# Side-chain replacements in a minibinder against a bacterial trans-aconitate 2-methyltransferase

The binder, a 63-residue helical protein, covered a patch of bacterial trans-aconitate 2-methyltransferase centred on an alanine-rich helix and bordered by a loop and a strand. All structures and outcomes described here are computed predictions, untested by experiment.

Target sequence: MLLDRTLGDTAAMLGIVVDEHPEAARVIALYDRHAAAWSRDRGDRLIERAWLDRFVASLPGQRRTVLDVGCGTAVPIGQYLIEQGCHVHGVDSSSAMIAMRAARFPEHRWDVADMRALSLHRQFDGIIAWDSLFHLSAHDQRRMFPTLSRHAAPGAVLLFNSGPSAGEQIGSYQGEPLYHASLDESEYRDLLGDNGFDVIAHAVTDPTCGQRTIWLAQQA

Starting binder sequence: SEEVRELLEESREVFAEHAEDIREEFPDFPPFDEFEELLREQTDDPEEQARLLRGFIEWLRRR

Backbone model:
């Protein structure tokens, strides 16, 4: 009780992260254990194509450099962006998923990284975080927006998806609990605006994209 | 296929040469036999499997 509070305060002073949601901390290991099943379940069908086409069309300039954050959970997206002429830098905490990406697309960049501490010393014309941000706790999601902004080149486009409303949910995948969290719409709008992104498109529970709630934004 | 089997043996040898470095950098990297199974499950096309194995060998050698 009192000792638990004192221990948490000490950890914060030493810069040690204390996870408030054990199920959120387990998501990385869950996807590592079930990588093959996820790859099969996801398949090669690209229901996200219309949103990806808008993302690519909005990219500034001609470089087409794209950061794919949490790239292991959305294999067909990275492949499609490569096919559209984008130069992809993918990051994921799963070393096996990164090794498979690097084996398949050796001319693109793939790094094992925790998105919560991402610092690539690069800025990108586009940033995608697909089926990845909502596995973070609400606290960690709020901290991601400055991190994404630091990796954004002038005019950069950001595409991500969230839950439709604020809350936490424990889903299930392959018989194991799978953490989800979302902020409410007004908070995502505030976070985007505070970090220099204007919302250019937003859909709630889009029936053409698997009932996903989608955000497309661009830095001014 | 014979090409895939030869590439699997080569990738095992190259992996063993880099195993300490890989485990230091990626402590959670799966044992080679588990990673091999993951690769095989990506496709059942032997030409694609060979291409993936060649790419993996190159990734290992660049480390």
């Amino acid at each position: 009780m009192l000792l638990d509070r004192t221990l948490g305060d000490t950890a914060a002073m030493l810069g040690i992260v204390v996870d408030e949601h054990p199920e959120a901390a387990r998501v990385i290991a869950l996807y590592d254990r079930h990588a093959a099943a996820w790859s099969r379940d996801r398949g090669d069908r690209l229901i996200e194509r219309a949103w990806l086409d808008r993302f690519v069309a909005s990219l500034p300039g001609q470089r087409r450099t794209v950061l794919d954050v949490g790239c292991g959970t959305a294999v067909p997206i990275g492949q499609y962006l490569i096919e559209q002429g984008c130069h992809v830098h993918g990051v994921d905490s799963s070393s096996a998923m990164i090794a498979m990406r690097a084996a398949r697309f050796p001319e693109h960049r793939w790094d094992v990284a925790d998105m919560r501490a991402l610092s690539l010393h690069r800025q990108f014309d586009g940033i995608i975080a697909w089926d990845s941000l909502f596995h973070l706790s609400a606290h960690d999601q709020r901290r991601m927006f400055p991190t994404l902004s630091r990796h954004a080149a002038p005019g950069a486009v950001l595409l991500f998806n969230s839950g439709p409303s604020a809350g936490e949910q424990i889903g299930s995948y392959q018989g194991e609990p799978l953490y989800h969290a979302s902020l409410d719409e007004s908070e995502y709008r505030d976070l985007l605006g505070d970090n220099g992104f204007d919302v250019i498109a937003h859909a709630v529970t889009d029936p053409t994209c698997g009932q996903r709630t989608i955000w497309l934004a661009q830095q001014a | 296929s014979e090409e895939v089997r030869e590439l699997l043996e080569e990738s095992r040898e190259v992996f063993a040469e880099h195993a300490e470095d890989i485990r230091e950098e990626f402590p959670d990297f799966p044992p080679f036999d588990e990673f091999e199974e993951l690769l095989r499950e990506q496709t059942d096309d032997p030409e694609e499997q060979a291409r993936l194995l060649r790419g993996f060998i190159e990734w290992l050698r660049r480390r």

The target helix presented Ser95, Ala96, Ala99, Met100, Ala102, Ala103 and Arg104, while the loop carried Pro106 and Glu107, and the strand Trp110, Asp111 and Val112. The binder met this surface with its second and third helices and the loop following its first. Each variant was made from, and compared with, the best design so far, called the reference.

## 1. Pro27Gly and Glu41Leu

Binder Pro27, in the loop, had no lasting target contact, while Glu41, in helix 2, formed a salt bridge with target Arg40. Computed binding went down sharply when they became glycine and leucine. The variant could not be placed reliably on the target. Leucine cannot form that bridge and glycine may have loosened the loop, but the two effects could not be separated.

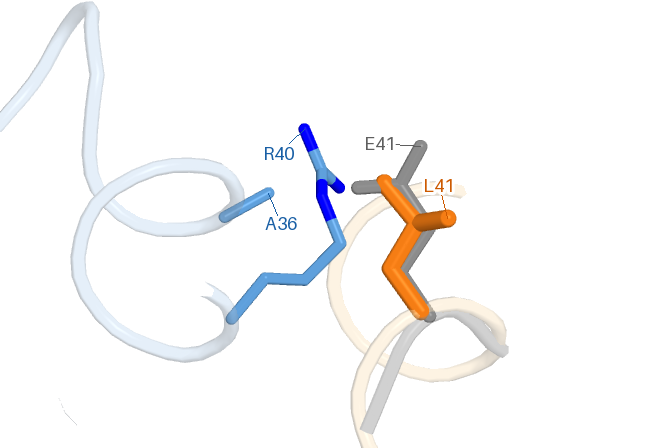
Glu41Leu near target Ala36 and Arg40, overlaid on the reference pose, with the old side chain gray, the new one orange and target residues blue. Each close-up shows one of several predicted models, with close polar atoms joined by dashes; the text goes by what most predictions agree on, which may be fewer bonds.

## 2. Phe29Val and Glu48Asp

Both replacements shortened a binder side chain: loop residue Phe29 lay against target Ser95, Ala96 and Ala99, and Glu48 in helix 3 grazed Arg104. The variant scored far below the reference and had no dependable pose. Small target residues leave room for a broad ring, which valine probably could not fill.

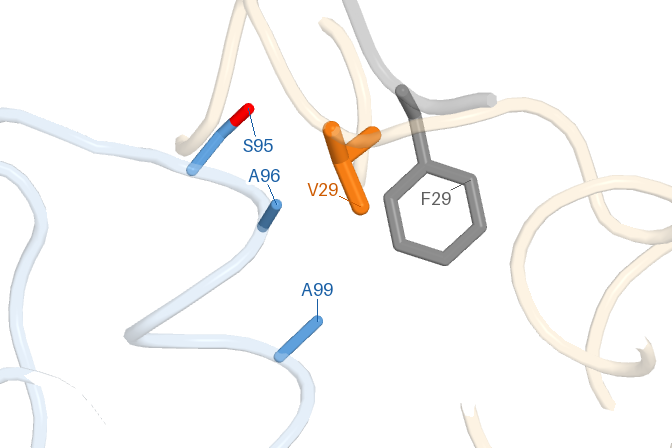
Phe29Val beside target Ser95, Ala96 and Ala99.

## 3. Glu41Trp and Arg51Glu

Binder Glu41 paired with target Arg40, and Arg51 in helix 3 hydrogen-bonded to the backbone of target Arg104, close to its like charge. With tryptophan and glutamate in their places, predicted affinity decreased and the pose became uncertain. Any relief of repulsion may have been outweighed by giving up both polar contacts.

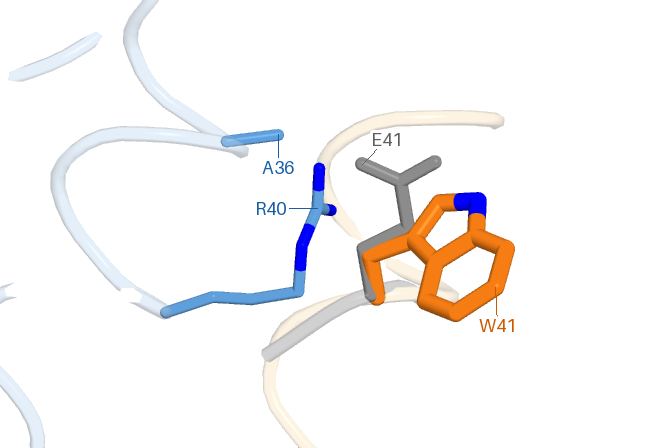
Glu41Trp near target Ala36 and Arg40, overlaid on the reference pose.

## 4. Arg51Glu and Leu52Trp

Here Arg51Glu was combined with a bulkier neighbour. Both original binder residues met target Arg104, Arg51 by a hydrogen bond to its backbone and Leu52 by packing. The result was a large predicted loss, with no reliable placement. Tryptophan may have crowded the target helix, and glutamate cannot donate the hydrogen bond.

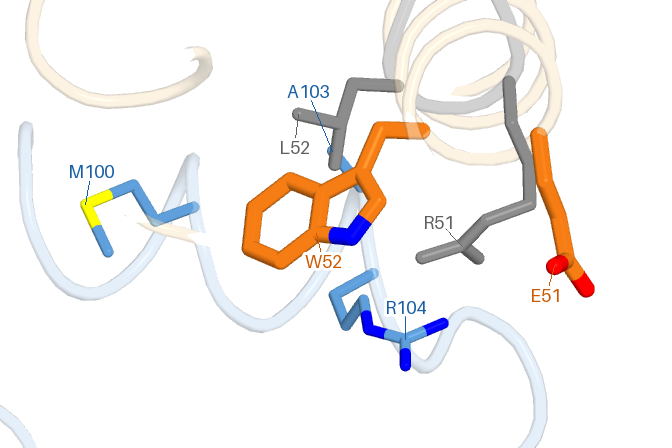
Leu52Trp and Arg51Glu beside target Met100, Ala103 and Arg104.

## 5. Phe26Gln and Leu52Ile

Binder loop residue Phe26, which rested on target Ser95 and Val112, became glutamine, and Leu52, against Arg104, became isoleucine. The pair was expected to hurt binding badly, and the model found no convincing pose. A polar amide is probably a poor partner for valine, while isoleucine's branch near the backbone may also have disturbed packing.

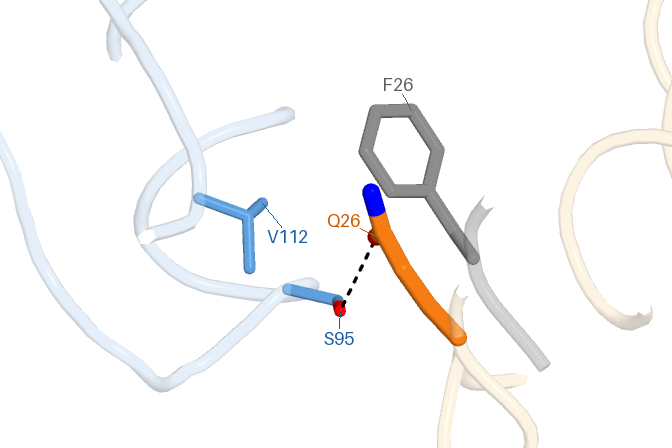
Phe26Gln beside target Ser95 and Val112.

## 6. Phe26Leu and Phe29His

These replacements altered both binder phenylalanines in the loop, which together covered target Ser95, Ala96, Ala99 and Val112. Computed binding fell steeply, leaving the pose unresolved. Leucine retains hydrophobicity and histidine a ring, but this patch may need both properties in one side chain.

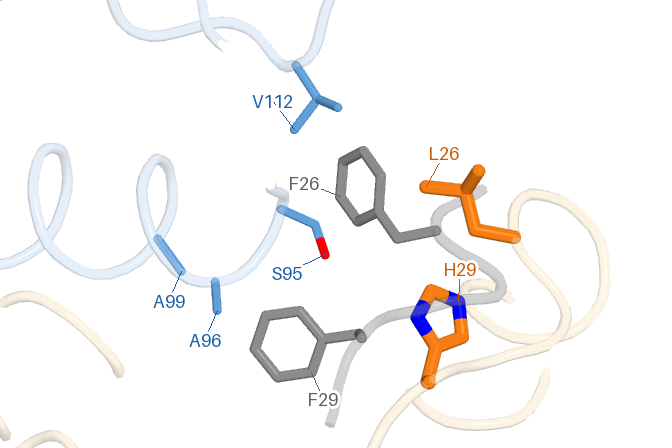
Phe26Leu and Phe29His at target Ser95, Ala96, Ala99 and Val112, overlaid on the reference pose.

## 7. Pro30Ser and Gln42Ser

Serine replaced binder Pro30, a loop residue touching target Ala96, and Gln42, a helix 2 residue lying against Met100. This variant scored below the reference and could not be docked with confidence. Serine was plausibly too small and polar to maintain the packing at one or both sites.

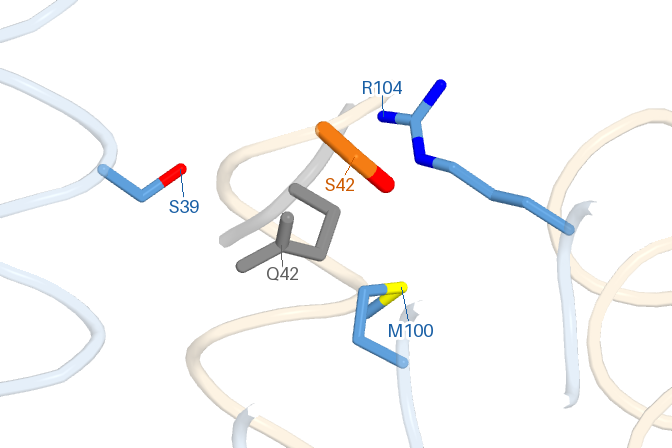
Gln42Ser near target Ser39, Met100 and Arg104.

## 8. Arg40Phe and Glu58Arg

Neither the binder's own Arg40, in helix 2, nor Glu58, in helix 3, touched the target consistently. On their replacement with phenylalanine and arginine, predicted affinity increased, and the variant became the reference. Phe40 still made no lasting contact, Arg58 brushed target Pro106, and binder Leu39 now packed against Met100. A positive charge may suit the loop bearing target Glu107, although neither replacement was tried alone.

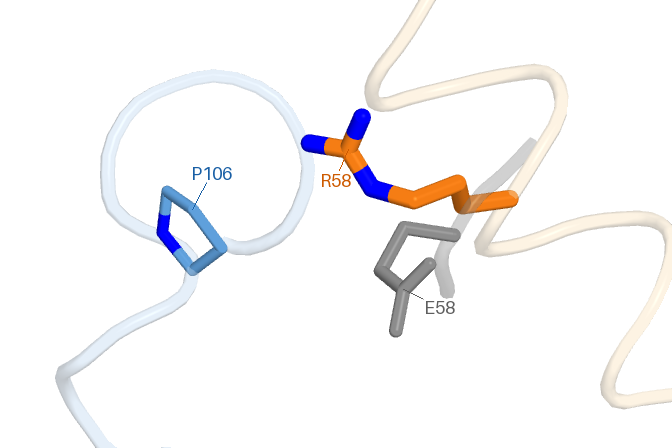
Glu58Arg beside target Pro106.

## 9. Pro30Ile and Gln42Asn

In the new reference, binder Pro30 touched target Ala96, while Gln42 packed against Met100 and hydrogen-bonded to Ser39 and Arg104. Isoleucine and asparagine at these positions gave a predicted gain, and both were carried forward.

Asn42 kept glutamine's contacts. Ile30 spread across target Ser95, Ala96 and Ala99, and the backbones of Ile30 and binder Asp28 both hydrogen-bonded to Ser95. Binder Phe26 moved from Ser95 to Asp111, Phe29 left Ala96, and Glu25 approached the like-charged Asp111. Unlike proline, isoleucine has a backbone NH, and it offers more nonpolar surface than serine, so it may have seated the loop better. Its contribution was not isolated from that of Asn42.

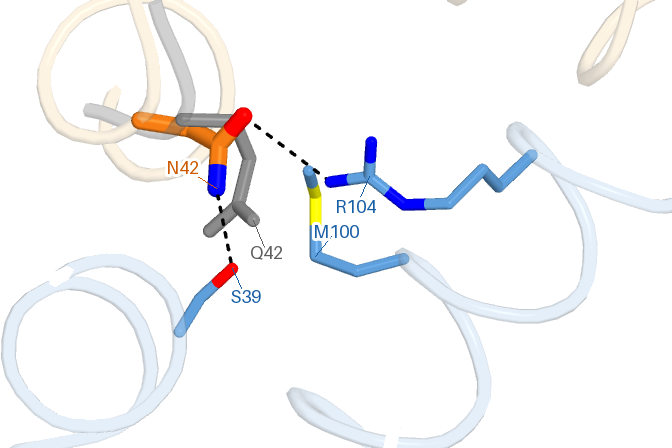
Gln42Asn near target Ser39, Met100 and Arg104, with the old binder overlaid on the new pose.

## 10. Glu24Arg and Pro31Gly

Binder Glu24 in helix 1 and Pro31 in the loop had no persistent target contacts. With arginine and glycine there, computed binding went down markedly. Neither new residue reached the target, yet binder Phe29 lost Val112 and Ile30 lost its packing on Ser95 and Ala99, while Leu38 picked up Ala35 and Ala36. The effect appeared to be indirect, through the seating of the loop.

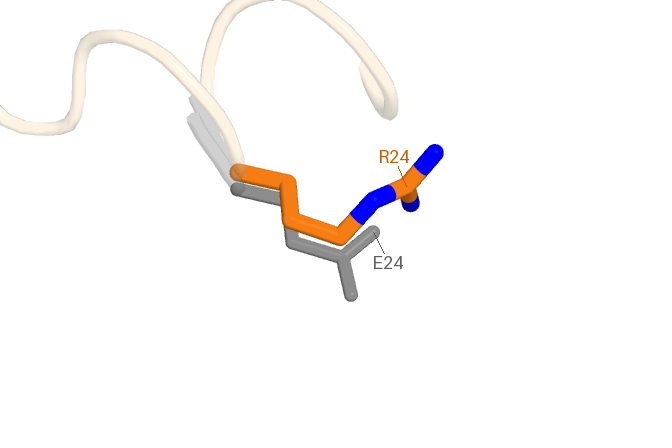
Glu24Arg, with the old binder overlaid on the new pose and no target residue close enough to draw.

## 11. Pro31Gly and Asp33Glu

Pro31Gly was next paired with a longer acid at binder position 33, in helix 2, where aspartate likewise had no regular target contact. The variant scored far below the reference. The new residues stayed clear of the target, but the pose shifted, separating binder Glu25 and Phe26 from Asp111 and breaking the backbone bond from Asp28 to Ser95. Why it shifted was unclear.

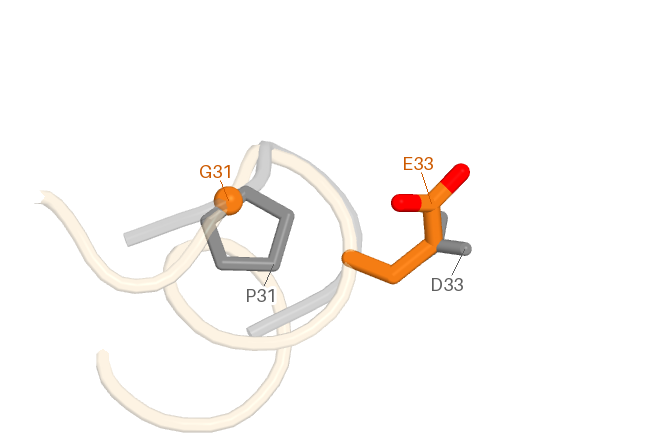
Pro31Gly and Asp33Glu, with the old binder overlaid on the new pose and no target residue within drawing range.

## 12. Ile22Leu and Pro31Gly

Binder Ile22 in helix 1, another residue without a lasting target contact, became leucine alongside Pro31Gly. Computed binding went up, and this variant became the reference. Neither new residue engaged the target, though binder Arg51 no longer sat near the like charge of Arg104. The contacts explained little, and leucine may have acted through the binder's internal packing. The effect of Pro31Gly could not be judged apart from its partner, since it had also appeared in two large predicted losses.

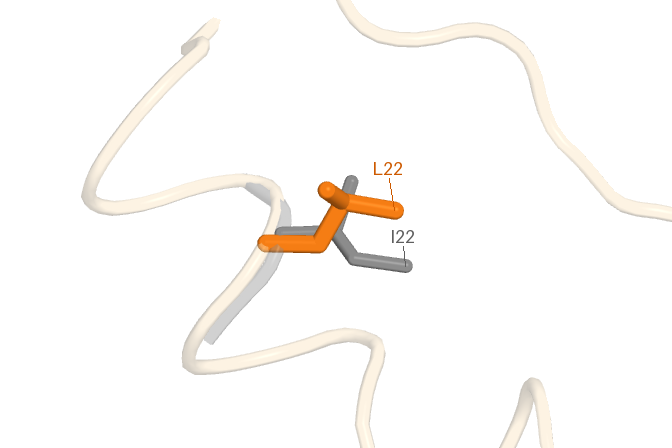
Ile22Leu, with no target residue near enough to be shown.

## 13. Leu39Pro and Leu52Gln

Two binder leucines were replaced: Leu39 in helix 2, which grazed target Met100, and Leu52, which lay against Ala103 and Arg104. Predicted affinity decreased greatly, and no trustworthy pose emerged. Proline may have disrupted the helix, and glutamine put a polar group into a nonpolar contact.

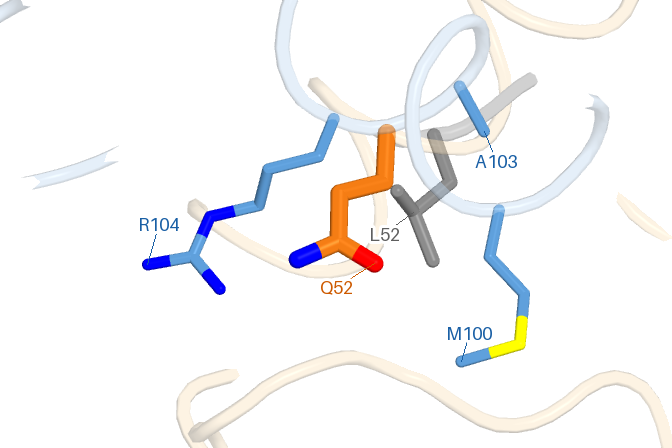
Leu52Gln beside target Met100, Ala103 and Arg104.

## 14. Ile30Gly and Gly55Val

This variant removed one binder side chain and added another. Ile30 covered target Ala96 and Ala99 and bonded through its backbone to Ser95, while Gly55 in helix 3 lightly touched Ala102, Ala103 and Pro106. A large predicted loss followed, without a reliable pose. Glycine gave up the isoleucine packing, and valine may have wedged the helices of binder and target apart.

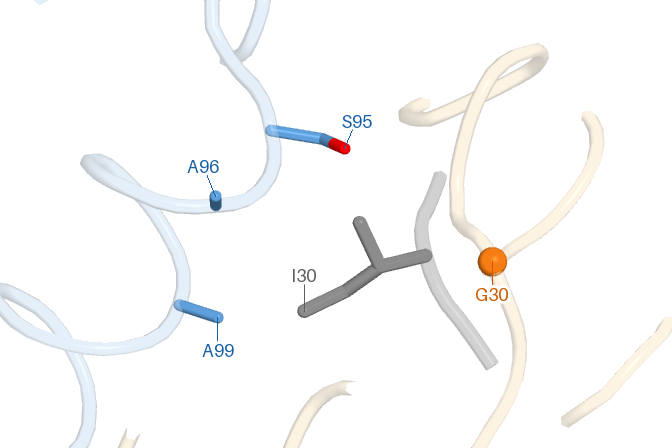
Ile30Gly near target Ser95, Ala96 and Ala99, overlaid on the reference pose.

## 15. Phe26Trp and Trp59Tyr

Binder Phe26, against target Asp111 and Val112, was enlarged, and Trp59 in helix 3, against Ala102 and Pro106, was made smaller. The variant scored well below the reference. Trp26 packed against Ile98, Ala99 and Val112. Tyr59 kept tryptophan's partners and added packing and a hydrogen bond to the backbone at Trp110, while binder Arg62 bonded to the backbone of Pro106. However, Phe29 lost Val112, and Ile30 lost Ala99 and its bond to Ser95. The new contacts apparently did not compensate for unseating the loop.

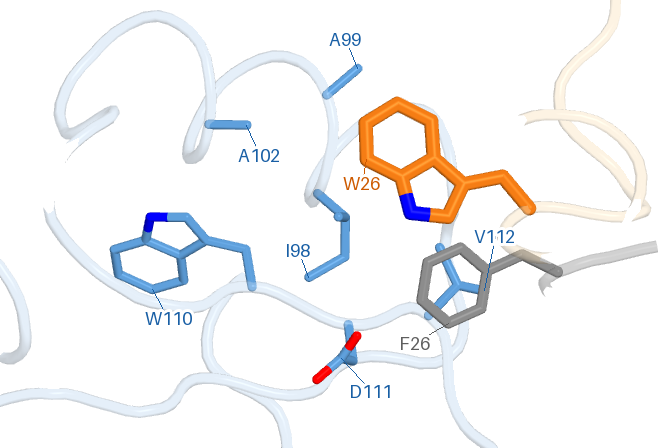
Phe26Trp among target Ile98, Ala99, Ala102, Trp110, Asp111 and Val112.

## 16. Phe35Tyr and Asn42Ser

In binder helix 2, Phe35 covered target Ala99, Met100 and Ala103, and Asn42 packed against Met100 and hydrogen-bonded to Arg104. Tyrosine and serine here were expected to hurt binding considerably. Tyr35 retained only Ala99, and Ser42 merely grazed Met100. Binder Ile30 also lost Ala99, although Phe56 gained it and Arg62 bonded to the backbone of Pro106. The tyrosine hydroxyl may have fitted poorly on this nonpolar surface, and serine was probably too short to reach Arg104.

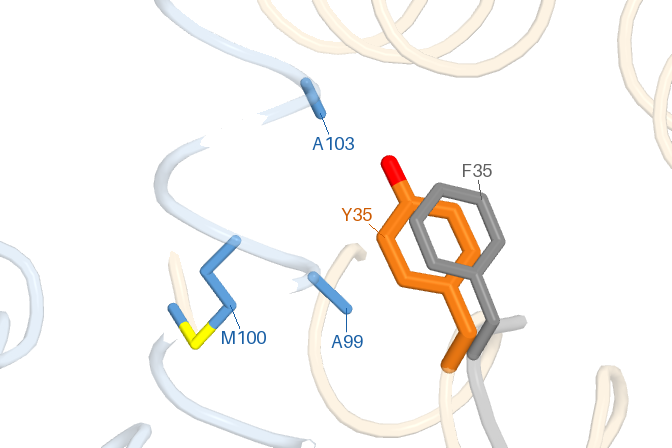
Phe35Tyr beside target Ala99, Met100 and Ala103.

## 17. Phe29Asp and Gly55Met

Aspartate replaced binder Phe29, which lay on target Ser95, Ala99 and Val112, and methionine replaced Gly55, which skimmed Ala102, Ala103 and Pro106. Computed binding dropped sharply, and the binder could not be placed with confidence. Burying a charge on this patch was probably costly, and methionine, like valine, may have lacked room at position 55.

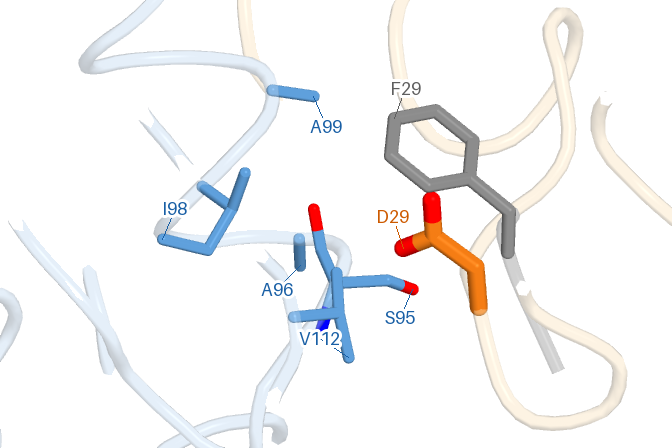
Phe29Asp near target Ser95, Ala96, Ile98, Ala99 and Val112, overlaid on the reference pose.

## 18. Phe26Ile and Arg62His

Binder Phe26 packed against target Asp111 and Val112, and Arg62 in helix 3 formed a salt bridge with Glu107. With isoleucine and histidine substituted, predicted affinity decreased substantially. Ile26 kept only Val112, His62 made no lasting contact, binder Phe29 lost Val112, and Glu25 moved away from Asp111. Thinner loop packing and the missing salt bridge probably both contributed.

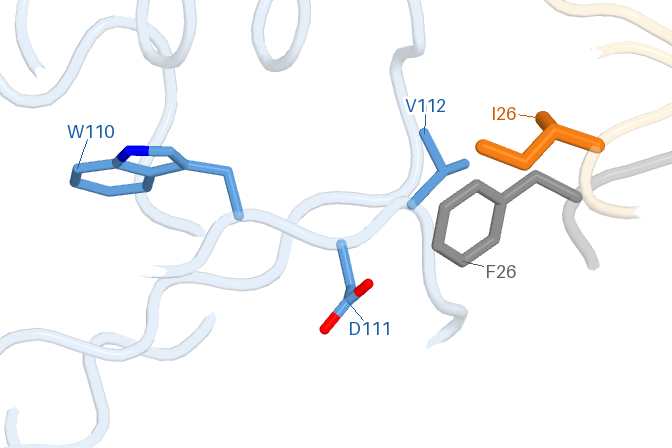
Phe26Ile beside target Trp110, Asp111 and Val112.

## The final design and what the target favored

The best design was variant 12, which carried Ile22Leu, Pro30Ile, Pro31Gly, Arg40Phe, Gln42Asn and Glu58Arg. It scored far above the starting binder and had a confidently predicted interface.

Final binder sequence: SEEVRELLEESREVFAEHAEDLREEFPDFIGFDEFEELLFENTDDPEEQARLLRGFIRWLRRR

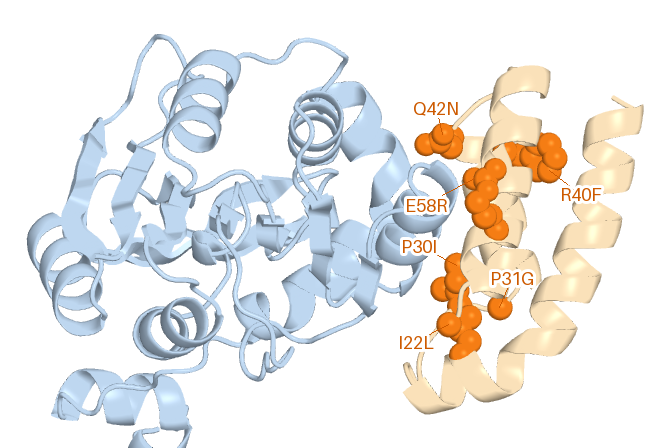
The final complex, with the target pale blue, the binder pale orange and side chains that differ from the start as orange spheres.

The predictions favored hydrophobic side chains over the small residues of the target helix. In the binder loop, this meant Phe26 and Phe29 reaching Val112, and Ile30 covering Ala96 and Ala99, with the backbone at positions 28 and 30 bonding to Ser95. Binder Phe35 and Leu38 covered Met100, Leu52 and Phe56 met Ala103, and Trp59 lay on Ala102 and Pro106. At the margins, the favored design had an amide, Asn42, bonding to target Arg104, and positive charges, Arg58 and Arg62, pairing with Glu107.

Because replacements came in pairs, individual preferences remain inferences. With that caveat, the predictions argued against replacing Phe26 or Phe29, adding a hydroxyl to Phe35, using very small residues at 30 or 42, altering Leu52, enlarging Gly55, putting proline in helix 2, or removing the charges of Glu41, Arg51 or Arg62. Above all, they favored keeping the binder loop seated on target Ser95, Ala99 and Val112, which even replacements outside the interface could disturb.